Nanobody variants against a DUF2285 domain-containing protein

The target was a DUF2285 domain-containing protein from Acetobacteraceae: MRPAPRTAHAPRFGSIAAAEPFRSAEEAWLWTMAALIARRDGARVTAGKGEKVRPCEPDDVIKCLDRLYRQRRIDLIHARVMRVWGERGAAPDPRHASERADHAQWREAMNRLEWPLRVKGIVA

The starting nanobody, numbered sequentially along the chain like the target, was: QLQLVESGGGLVQAGGSMRLSCAASRNIGIYEMGWHRQAPGKQRELVAKIEDESTDYADSVKGRFTISRDNTKNTVYLQMNSLKVEDTAVYYCAATHLFIEETYWGQGTQVTVSS

In silico complex, binder last:
């Protein structure tokens, strides 16, 4: 938020920064998982400290995944990989042999998630 | 939020059969559905679970209980055959989202097996 009311009157008009879309589905998913983990663990929302304003809530990303799964565009292997690595807070690294198969599934899932998120303005 | 409502419990004689139902407020295709039970003085234990067409059962109920789902009715069933007194418990429906670790629970339904 811009410097506030020293400049104006009605409380608010500082430039409320326009929401900043994510650069990729991967960024959006990792952000979503962090927010949902915080909610699950009962933590105060630390995700808001110093963070950019985003054009969606975590559940909006989940809705996109729900639709993709029901359309059979992603499957159970994709879902497990997204869950496991989302819990870890990082994408699988293809430079490690033990992560290479997961990385392939992760990339495929992220590629399929990208367009639905773009359509909704969640990803640029 | 997903809401789950169990039904079908009650009193049954040992050797009998009973079917539990769990109605969900939303499409259940993106959830792993399960039944758990808690007998008096014991911890809640998994009885059966189903993810898509894959099922898994506790050893104590294998061959006697069958979990199934009807996605058109957003309903999960537990068919319980050859019931034993030790099957007496409150049975809970559970749903775990495939993409995040969040589990929703029903209120439970009492099953009492009399000798």
């Amino acid at each position: 938020m811009r410097p506030a009311p020293r400049t104006a009157h009605a409380p608010r008009f500082g430039s409320i920064a326009a929401a900043e879309p994510f650069r990729s589905a991967e960024e959006a998913w990792l952000w979503t998982m962090a927010a949902l983990i915080a909610r699950r663990d009962g933590a105060r929302v630390t995700a808001g400290k110093g963070e950019k304003v985003r054009p969606c809530e975590p559940d909006d990303v989940i809705k996109c995944l729900d639709r993709l799964y029901r359309q059979r565009r992603i499957d159970l292997i994709h879902a497990r990989v997204m869950r496991v690595w989302g819990e870890r807070g990082a994408a699988p690294d293809p430079r490690h042999a033990s992560e290479r198969a997961d990385h392939a599934q992760w990339r495929e899932a992220m590629n399929r998630l990208e367009w639905p998120l773009r359509v909704k303005g969640i990803v640029a | 939020q997903l809401q789950l409502v169990e039904s079908g419990g009650g009193l049954v004689q040992a050797g009998g059969s009973m079917r539990l139902s769990c109605a969900a407020s939303r499409n259940i295709g993106i959830y792993e559905m399960g039944w758990h039970r808690q007998a008096p003085g014991k911890q809640r234990e998994l009885v059966a679970k189903i993810e898509d067409e894959s099922t898994d059962y506790a050893d104590s109920v294998k061959g006697r209980f069958t979990i199934s789902r009807d996605n058109t009715k957003n309903t999960v069933y537990l068919q319980m055959n050859s019931l034993k007194v030790e099957d007496t418990a409150v049975y809970y429906c559970a749903a775990t989202h495939l993409f995040i670790e969040e589990t929703y629970w029903g209120q439970g339904t009492q099953v009492t097996v009399s000798s």

None of these binders was made or assayed, so all structures and binding effects are predictions.

The first step, E101G, removed a glutamate in the binder's CDR3 that only grazed the target's Arg40, Arg83 and Glu87. The variant was predicted to bind more tightly and became the incumbent, the design on which further mutations were made. Gly101 just brushed Arg83, and the binder's Leu98 lost its backbone hydrogen bond to that arginine. These contacts did not explain the gain, though glycine may have let the loop settle more comfortably.

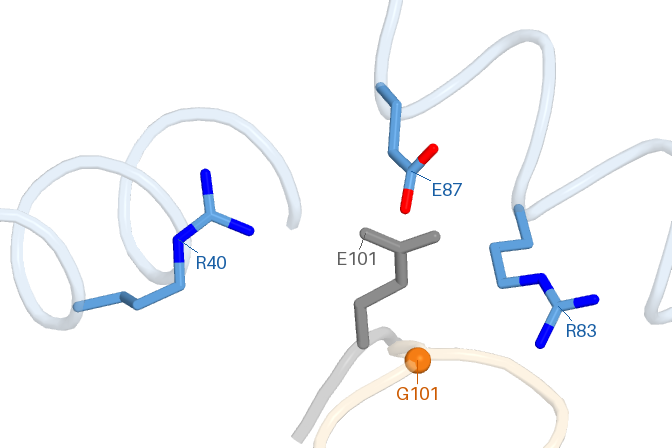
E101G with the old side chain in gray, the new in orange, and target residues Arg40, Arg83 and Glu87 in blue. Each close-up shows one of several predicted models, with close polar atoms joined by dashes; only those that persist from model to model count as bonds in the text.

F99M replaced the CDR3 phenylalanine nestled among the target's Leu65, Tyr69, Ile74, Ala79 and Met82. By the model, this design was less likely to bind than the incumbent. Methionine kept Leu65, Ile74 and Ala79 but missed Tyr69 and Met82, while the binder's Leu98 came away from target Tyr69 and Leu76. A flexible chain probably filled this hydrophobic pocket less well than a flat ring.

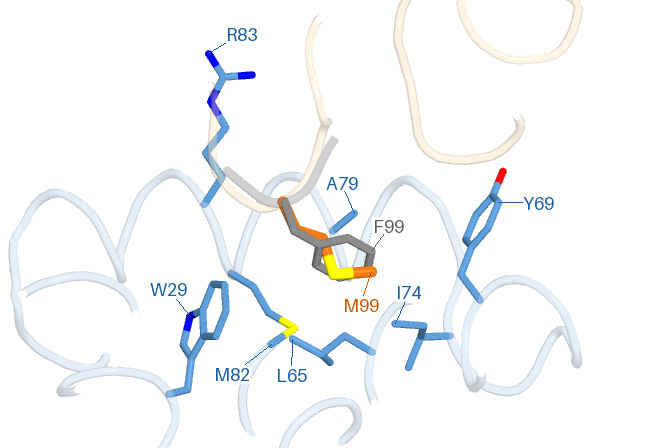
F99M among target residues including Leu65, Tyr69, Ile74, Ala79 and Met82.

In CDR1, I30L altered an isoleucine lying against the target's Asp66 and Tyr69. The leucine variant was predicted to bind more weakly and was dropped. It touched the same residues, and the binder's Leu98 even regained its hydrogen bond to target Arg83, so the contacts offered no clear reason.

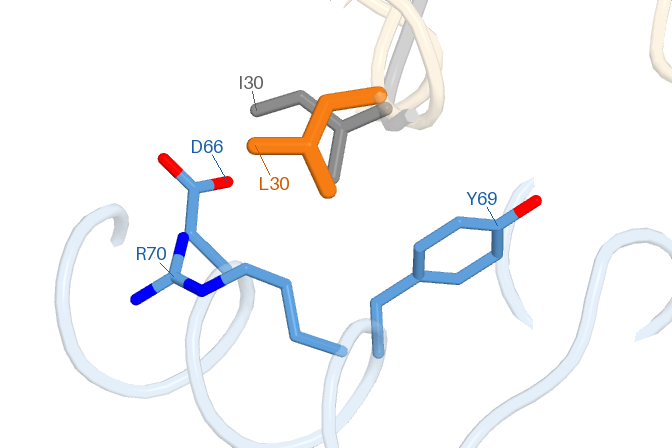
I30L beside target Asp66, Tyr69 and Arg70.

F99H returned to the phenylalanine in the target pocket around Leu65 and Met82. The model made this variant far less likely to bind, and the incumbent stood. No reliable complex emerged, but a polar imidazole was presumably a poor match for such a greasy site.

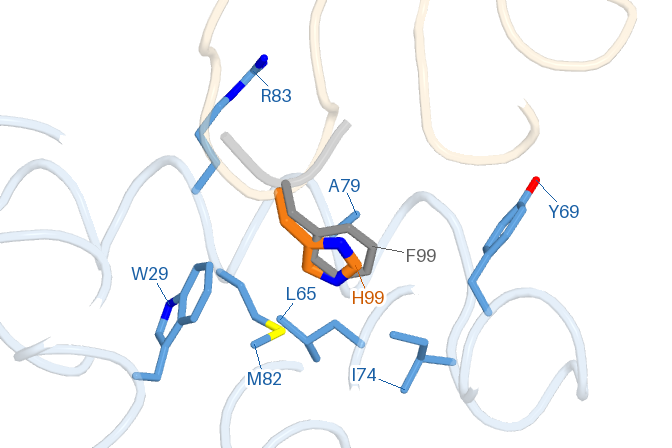
The F99H site, with target Trp29, Leu65, Tyr69 and Met82.

The next step, I30S, shortened the CDR1 side chain resting on target Asp66 and Tyr69. This design was predicted to bind much more tightly and took over as incumbent. Ser30 hydrogen-bonded to Asp66, the binder's Asp52 gained a hydrogen bond to Tyr69, and its His97 settled against target Ile62. A small hydroxyl probably suited the carboxylate better than the hydrocarbon of either isoleucine or leucine.

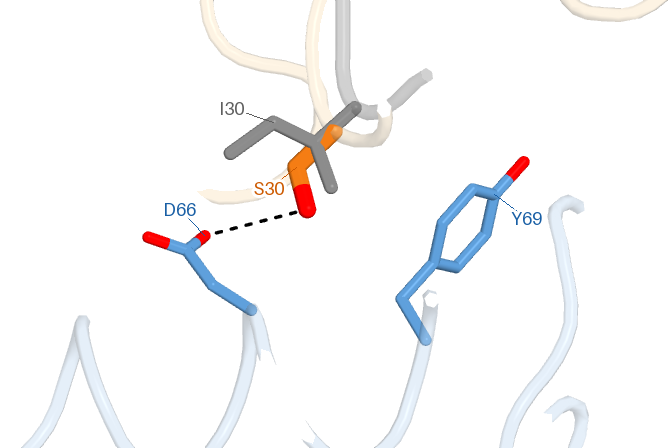
I30S next to target Asp66 and Tyr69.

I100M/G101E changed adjacent CDR3 residues: Ile100 lay against the target's Trp29, Met33 and Leu36, and Gly101 skimmed its Arg83. The pair was predicted to bind much more weakly and was discarded. Met100 retained only Leu36. Glu101 formed a salt bridge with Arg83 but sat near the like charge of target Glu87. In CDR2, Glu51 lost a salt bridge to target Arg80, and Asp52 its bond to target Tyr69. Poorer packing and repulsion may both have contributed.

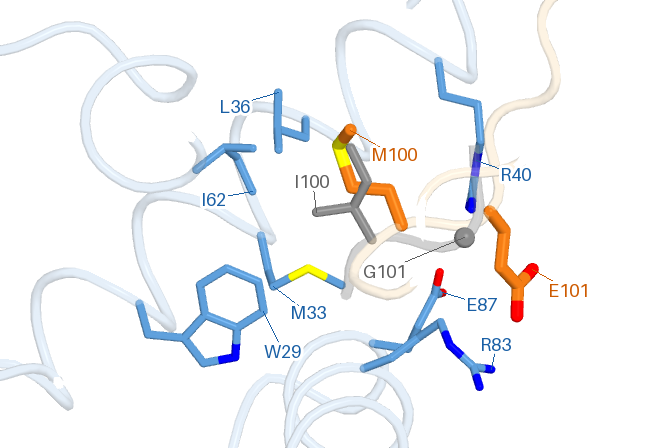
I100M/G101E with target Trp29, Met33, Leu36, Arg83 and Glu87.

E51F replaced that CDR2 glutamate, which leaned on target Leu76 as well as pairing with Arg80. Binding was far less likely, by the model, so the glutamate stayed. Phe51 still touched Leu76 but gained nothing in exchange for the salt bridge. The lost charge, the bulky ring or both could have been responsible.

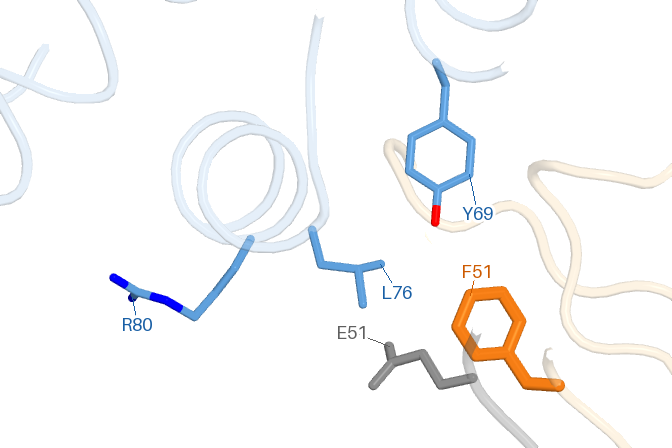
E51F near target Tyr69, Leu76 and Arg80.

I100L moved the branch point of the CDR3 side chain that contacted target Trp29, Met33 and Leu36. The result was predicted to bind more weakly than the incumbent. Leucine held Leu36 and reached target Ile62, but gave up Trp29 and Met33, and the binder's His97 lost its own contact with Ile62. Branching close to the backbone seemed to fit this spot better.

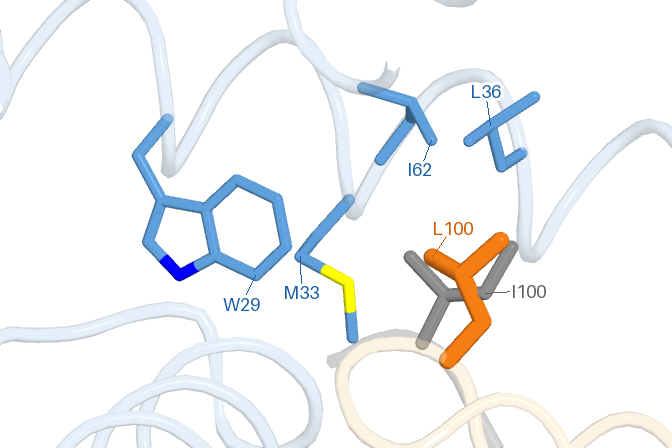
I100L among target Trp29, Met33, Leu36 and Ile62.

S30L/G101N exchanged the serine bonded to target Asp66 and the glycine at the edge of target Arg83. By the model, the double mutant was much less likely to bind, and neither mutation was kept. Leu30 touched Asp66 without a hydrogen bond. Asn101 rested on Arg83 and made a backbone hydrogen bond with target Arg40, but the binder's Glu51, Asp52 and His97 lost their respective links to target Arg80, Tyr69 and Ile62. Losing the serine was a plausible cause, although this step did not isolate it.

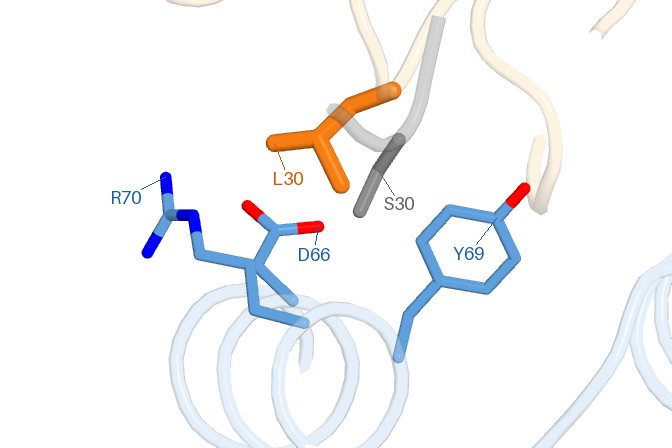
S30L with target Asp66, Tyr69 and Arg70.

I100P put proline in place of the isoleucine facing target Trp29, Met33 and Leu36. This variant was far less likely to bind, by the model, and was set aside. It could not be placed on the target with confidence. Proline restricts the backbone and removes an amide hydrogen, which may have distorted CDR3.

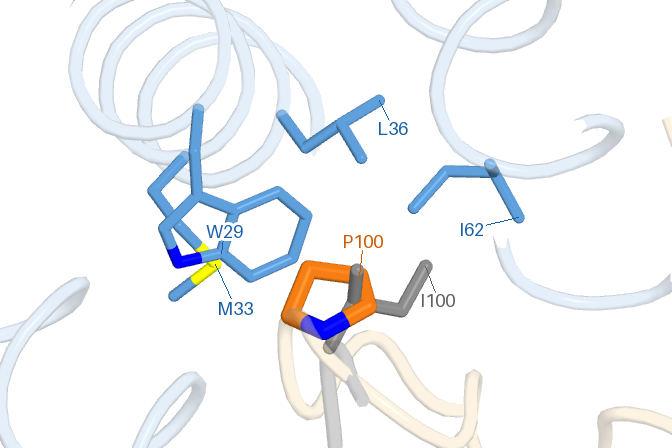
The I100P site, with target Trp29, Met33, Leu36 and Ile62.

N27S/F99T changed a CDR1 asparagine in glancing contact with target Arg70, together with the pocket phenylalanine, which by now also touched target Trp29. The combination was predicted to bind much more weakly, leaving the incumbent in place. Ser27 remained peripheral. Thr99 hydrogen-bonded to target Tyr69 and kept most of the pocket contacts, though not Ile74, while CDR2 lost its polar links to target Arg80 and Tyr69. An underfilled pocket would fit the earlier results at position 99, but an effect of N27S could not be excluded.

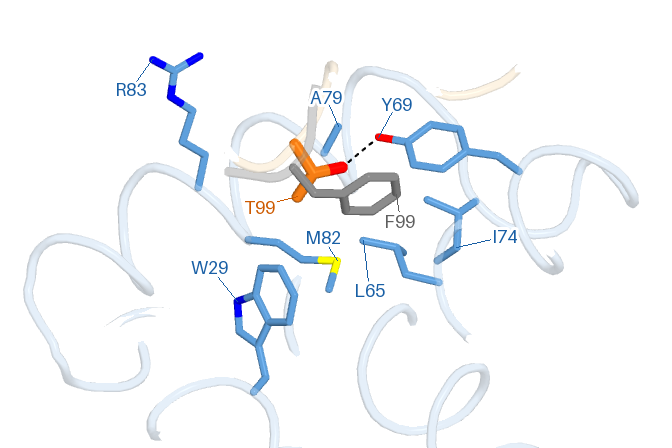
F99T among target Trp29, Leu65, Tyr69, Ile74 and Met82.

E51L/I100T replaced the glutamate that engaged target Leu76 and Arg80 and the isoleucine against target Trp29, Met33 and Leu36. Predicted to bind more tightly, this design became the incumbent with both mutations. Leu51 kept Leu76 without the salt bridge, and Thr100 preserved the isoleucine's contacts while adding target Ile62. Elsewhere, the binder's Arg26 met target Lys63 and formed a salt bridge with target Asp66, and the binder's Glu102 reached Leu36. Threonine shares isoleucine's beta branching, which may explain its fit, but neither mutation could be credited alone.

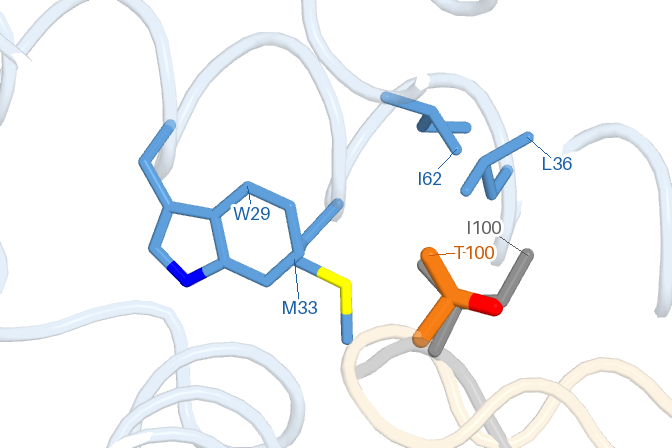
I100T among target Trp29, Met33, Leu36 and Ile62.

D52E lengthened the CDR2 aspartate hydrogen-bonded to target Tyr69. Predicted binding was about the same, and the incumbent was retained. Glu52 kept the bond, lay against the tyrosine and added a salt bridge to target Arg72. The cost of desolvating and ordering a longer side chain may have offset the new pairing.

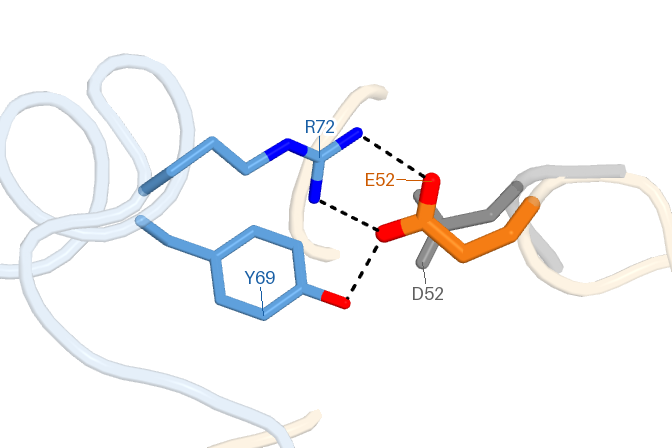
D52E beside target Tyr69 and Arg72.

Y104R changed a CDR3 tyrosine that had no consistent contact with the target. The variant was about as likely to bind, by the model, and was not adopted. Arginine found no lasting partner either, suggesting that the position lay outside the interface. Some contacts elsewhere lapsed without evident cost, including a salt bridge from the binder's Glu102 to target Arg40.

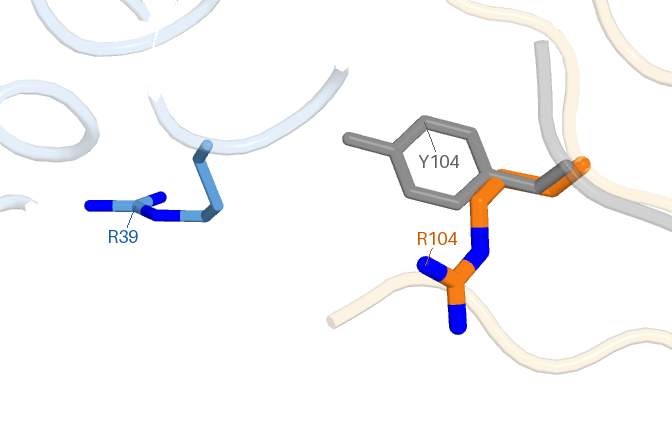
Y104R shown with target Arg39.

F99Y/T100P altered both the pocket phenylalanine and the threonine touching target Trp29, Met33, Leu36 and Ile62. The model judged binding far less likely, and the incumbent held. There was no trustworthy complex to inspect. Proline alone had already fared badly at position 100, so the effect of tyrosine's extra hydroxyl remained unknown.

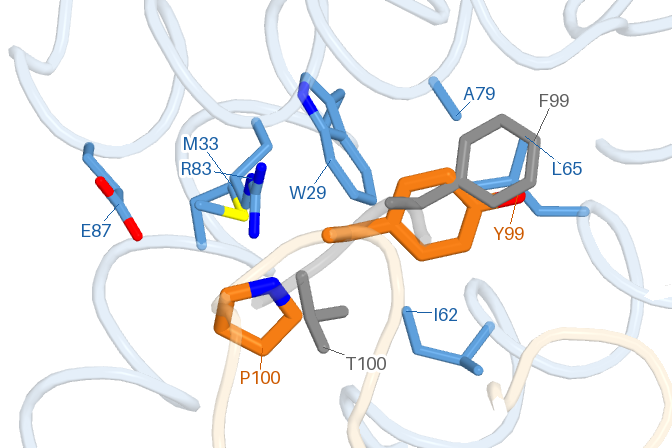
The F99Y/T100P sites, with target Trp29, Met33, Ile62, Leu65 and Ala79.

S30L/G101N was then applied to the newer incumbent, where Ser30 still bonded to target Asp66 and Gly101 still grazed target Arg83. It was predicted to bind much more weakly and was rejected. The nanobody shifted, bringing Leu30 against target Leu65, Asp66 and Tyr69 and Asn101 against target Arg40. The binder's Arg26 lost its salt bridges to target Asp59 and Asp66. Disruption of the polar network around Asp66 probably mattered, though the mutations' effects were again inseparable.

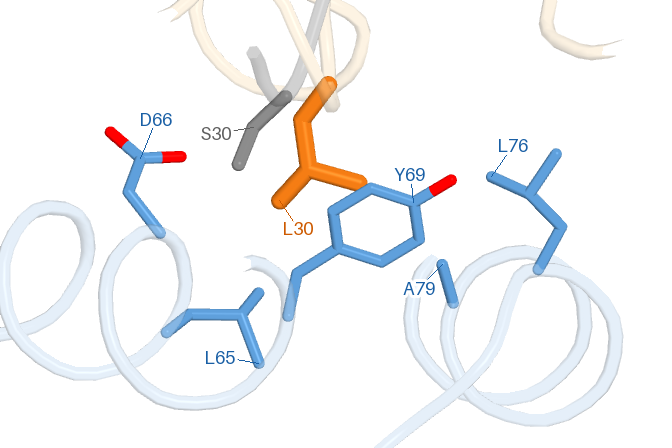
S30L with target Leu65, Asp66, Tyr69, Leu76 and Ala79.

D52E/E102P changed the aspartate bonded to target Tyr69 and the CDR3 glutamate that touched target Leu36 and paired with target Arg40. This design was predicted to bind more weakly than the incumbent. Glu52 kept its hydrogen bond, but Pro102 made no stable contact, and the binder's Arg26 left target Lys63. Since D52E alone had been about neutral, the proline was the likelier cause.

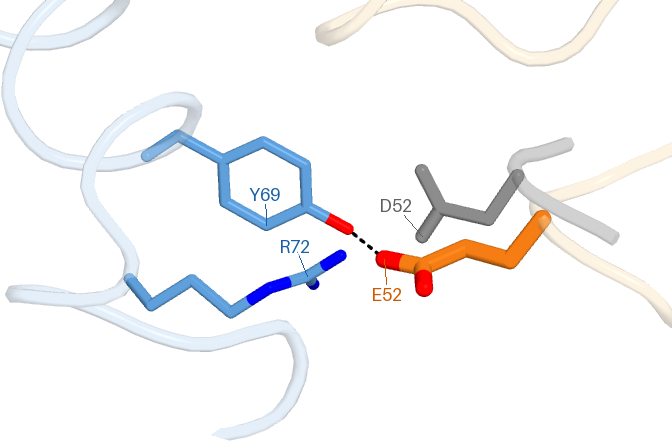
D52E, from the double mutant, with target Tyr69 and Arg72.

The best design overall carried I30S/E51L/I100T/E101G. Its interface was modelled with confidence, and it was predicted to bind much more tightly than the starting nanobody. Its sequence was: QLQLVESGGGLVQAGGSMRLSCAASRNIGSYEMGWHRQAPGKQRELVAKILDESTDYADSVKGRFTISRDNTKNTVYLQMNSLKVEDTAVYYCAATHLFTGETYWGQGTQVTVSS

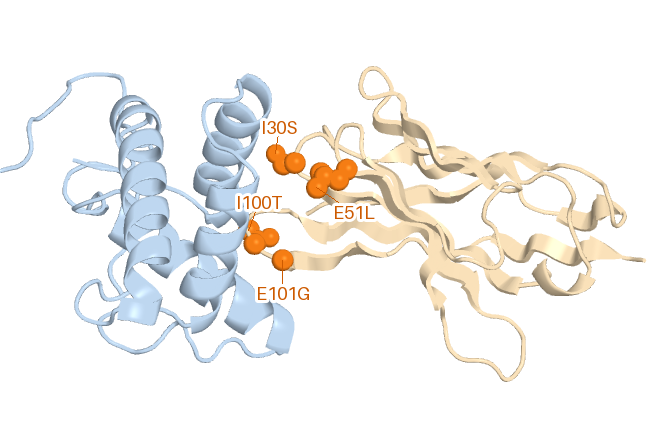
The whole final complex, with the target in pale blue, the binder in pale orange and side chains that differ from the start as orange spheres.

For this target, the predictions favored an interface centered on CDR3, with Phe99 in the pocket formed by the target's Trp29, Leu65, Tyr69, Ile74, Ala79 and Met82, and Leu98 alongside. They favored a beta-branched threonine or isoleucine at binder position 100, glycine at 101, and glutamate at 102 facing target Arg40. Around the target's Asp66 they preferred polar partners, most clearly a small hydrogen-bonding serine at binder position 30, accompanied by the binder's Arg26 and His97. In CDR2, either acidic residue at 52 served target Tyr69, and leucine at 51 suited target Leu76, at least together with Thr100.

The predictions argued against methionine or histidine at 99, leucine or isoleucine at 30, phenylalanine at 51, leucine or proline at 100, and probably proline at 102. An extra salt bridge or hydrogen bond was not in itself a sign of tighter predicted binding.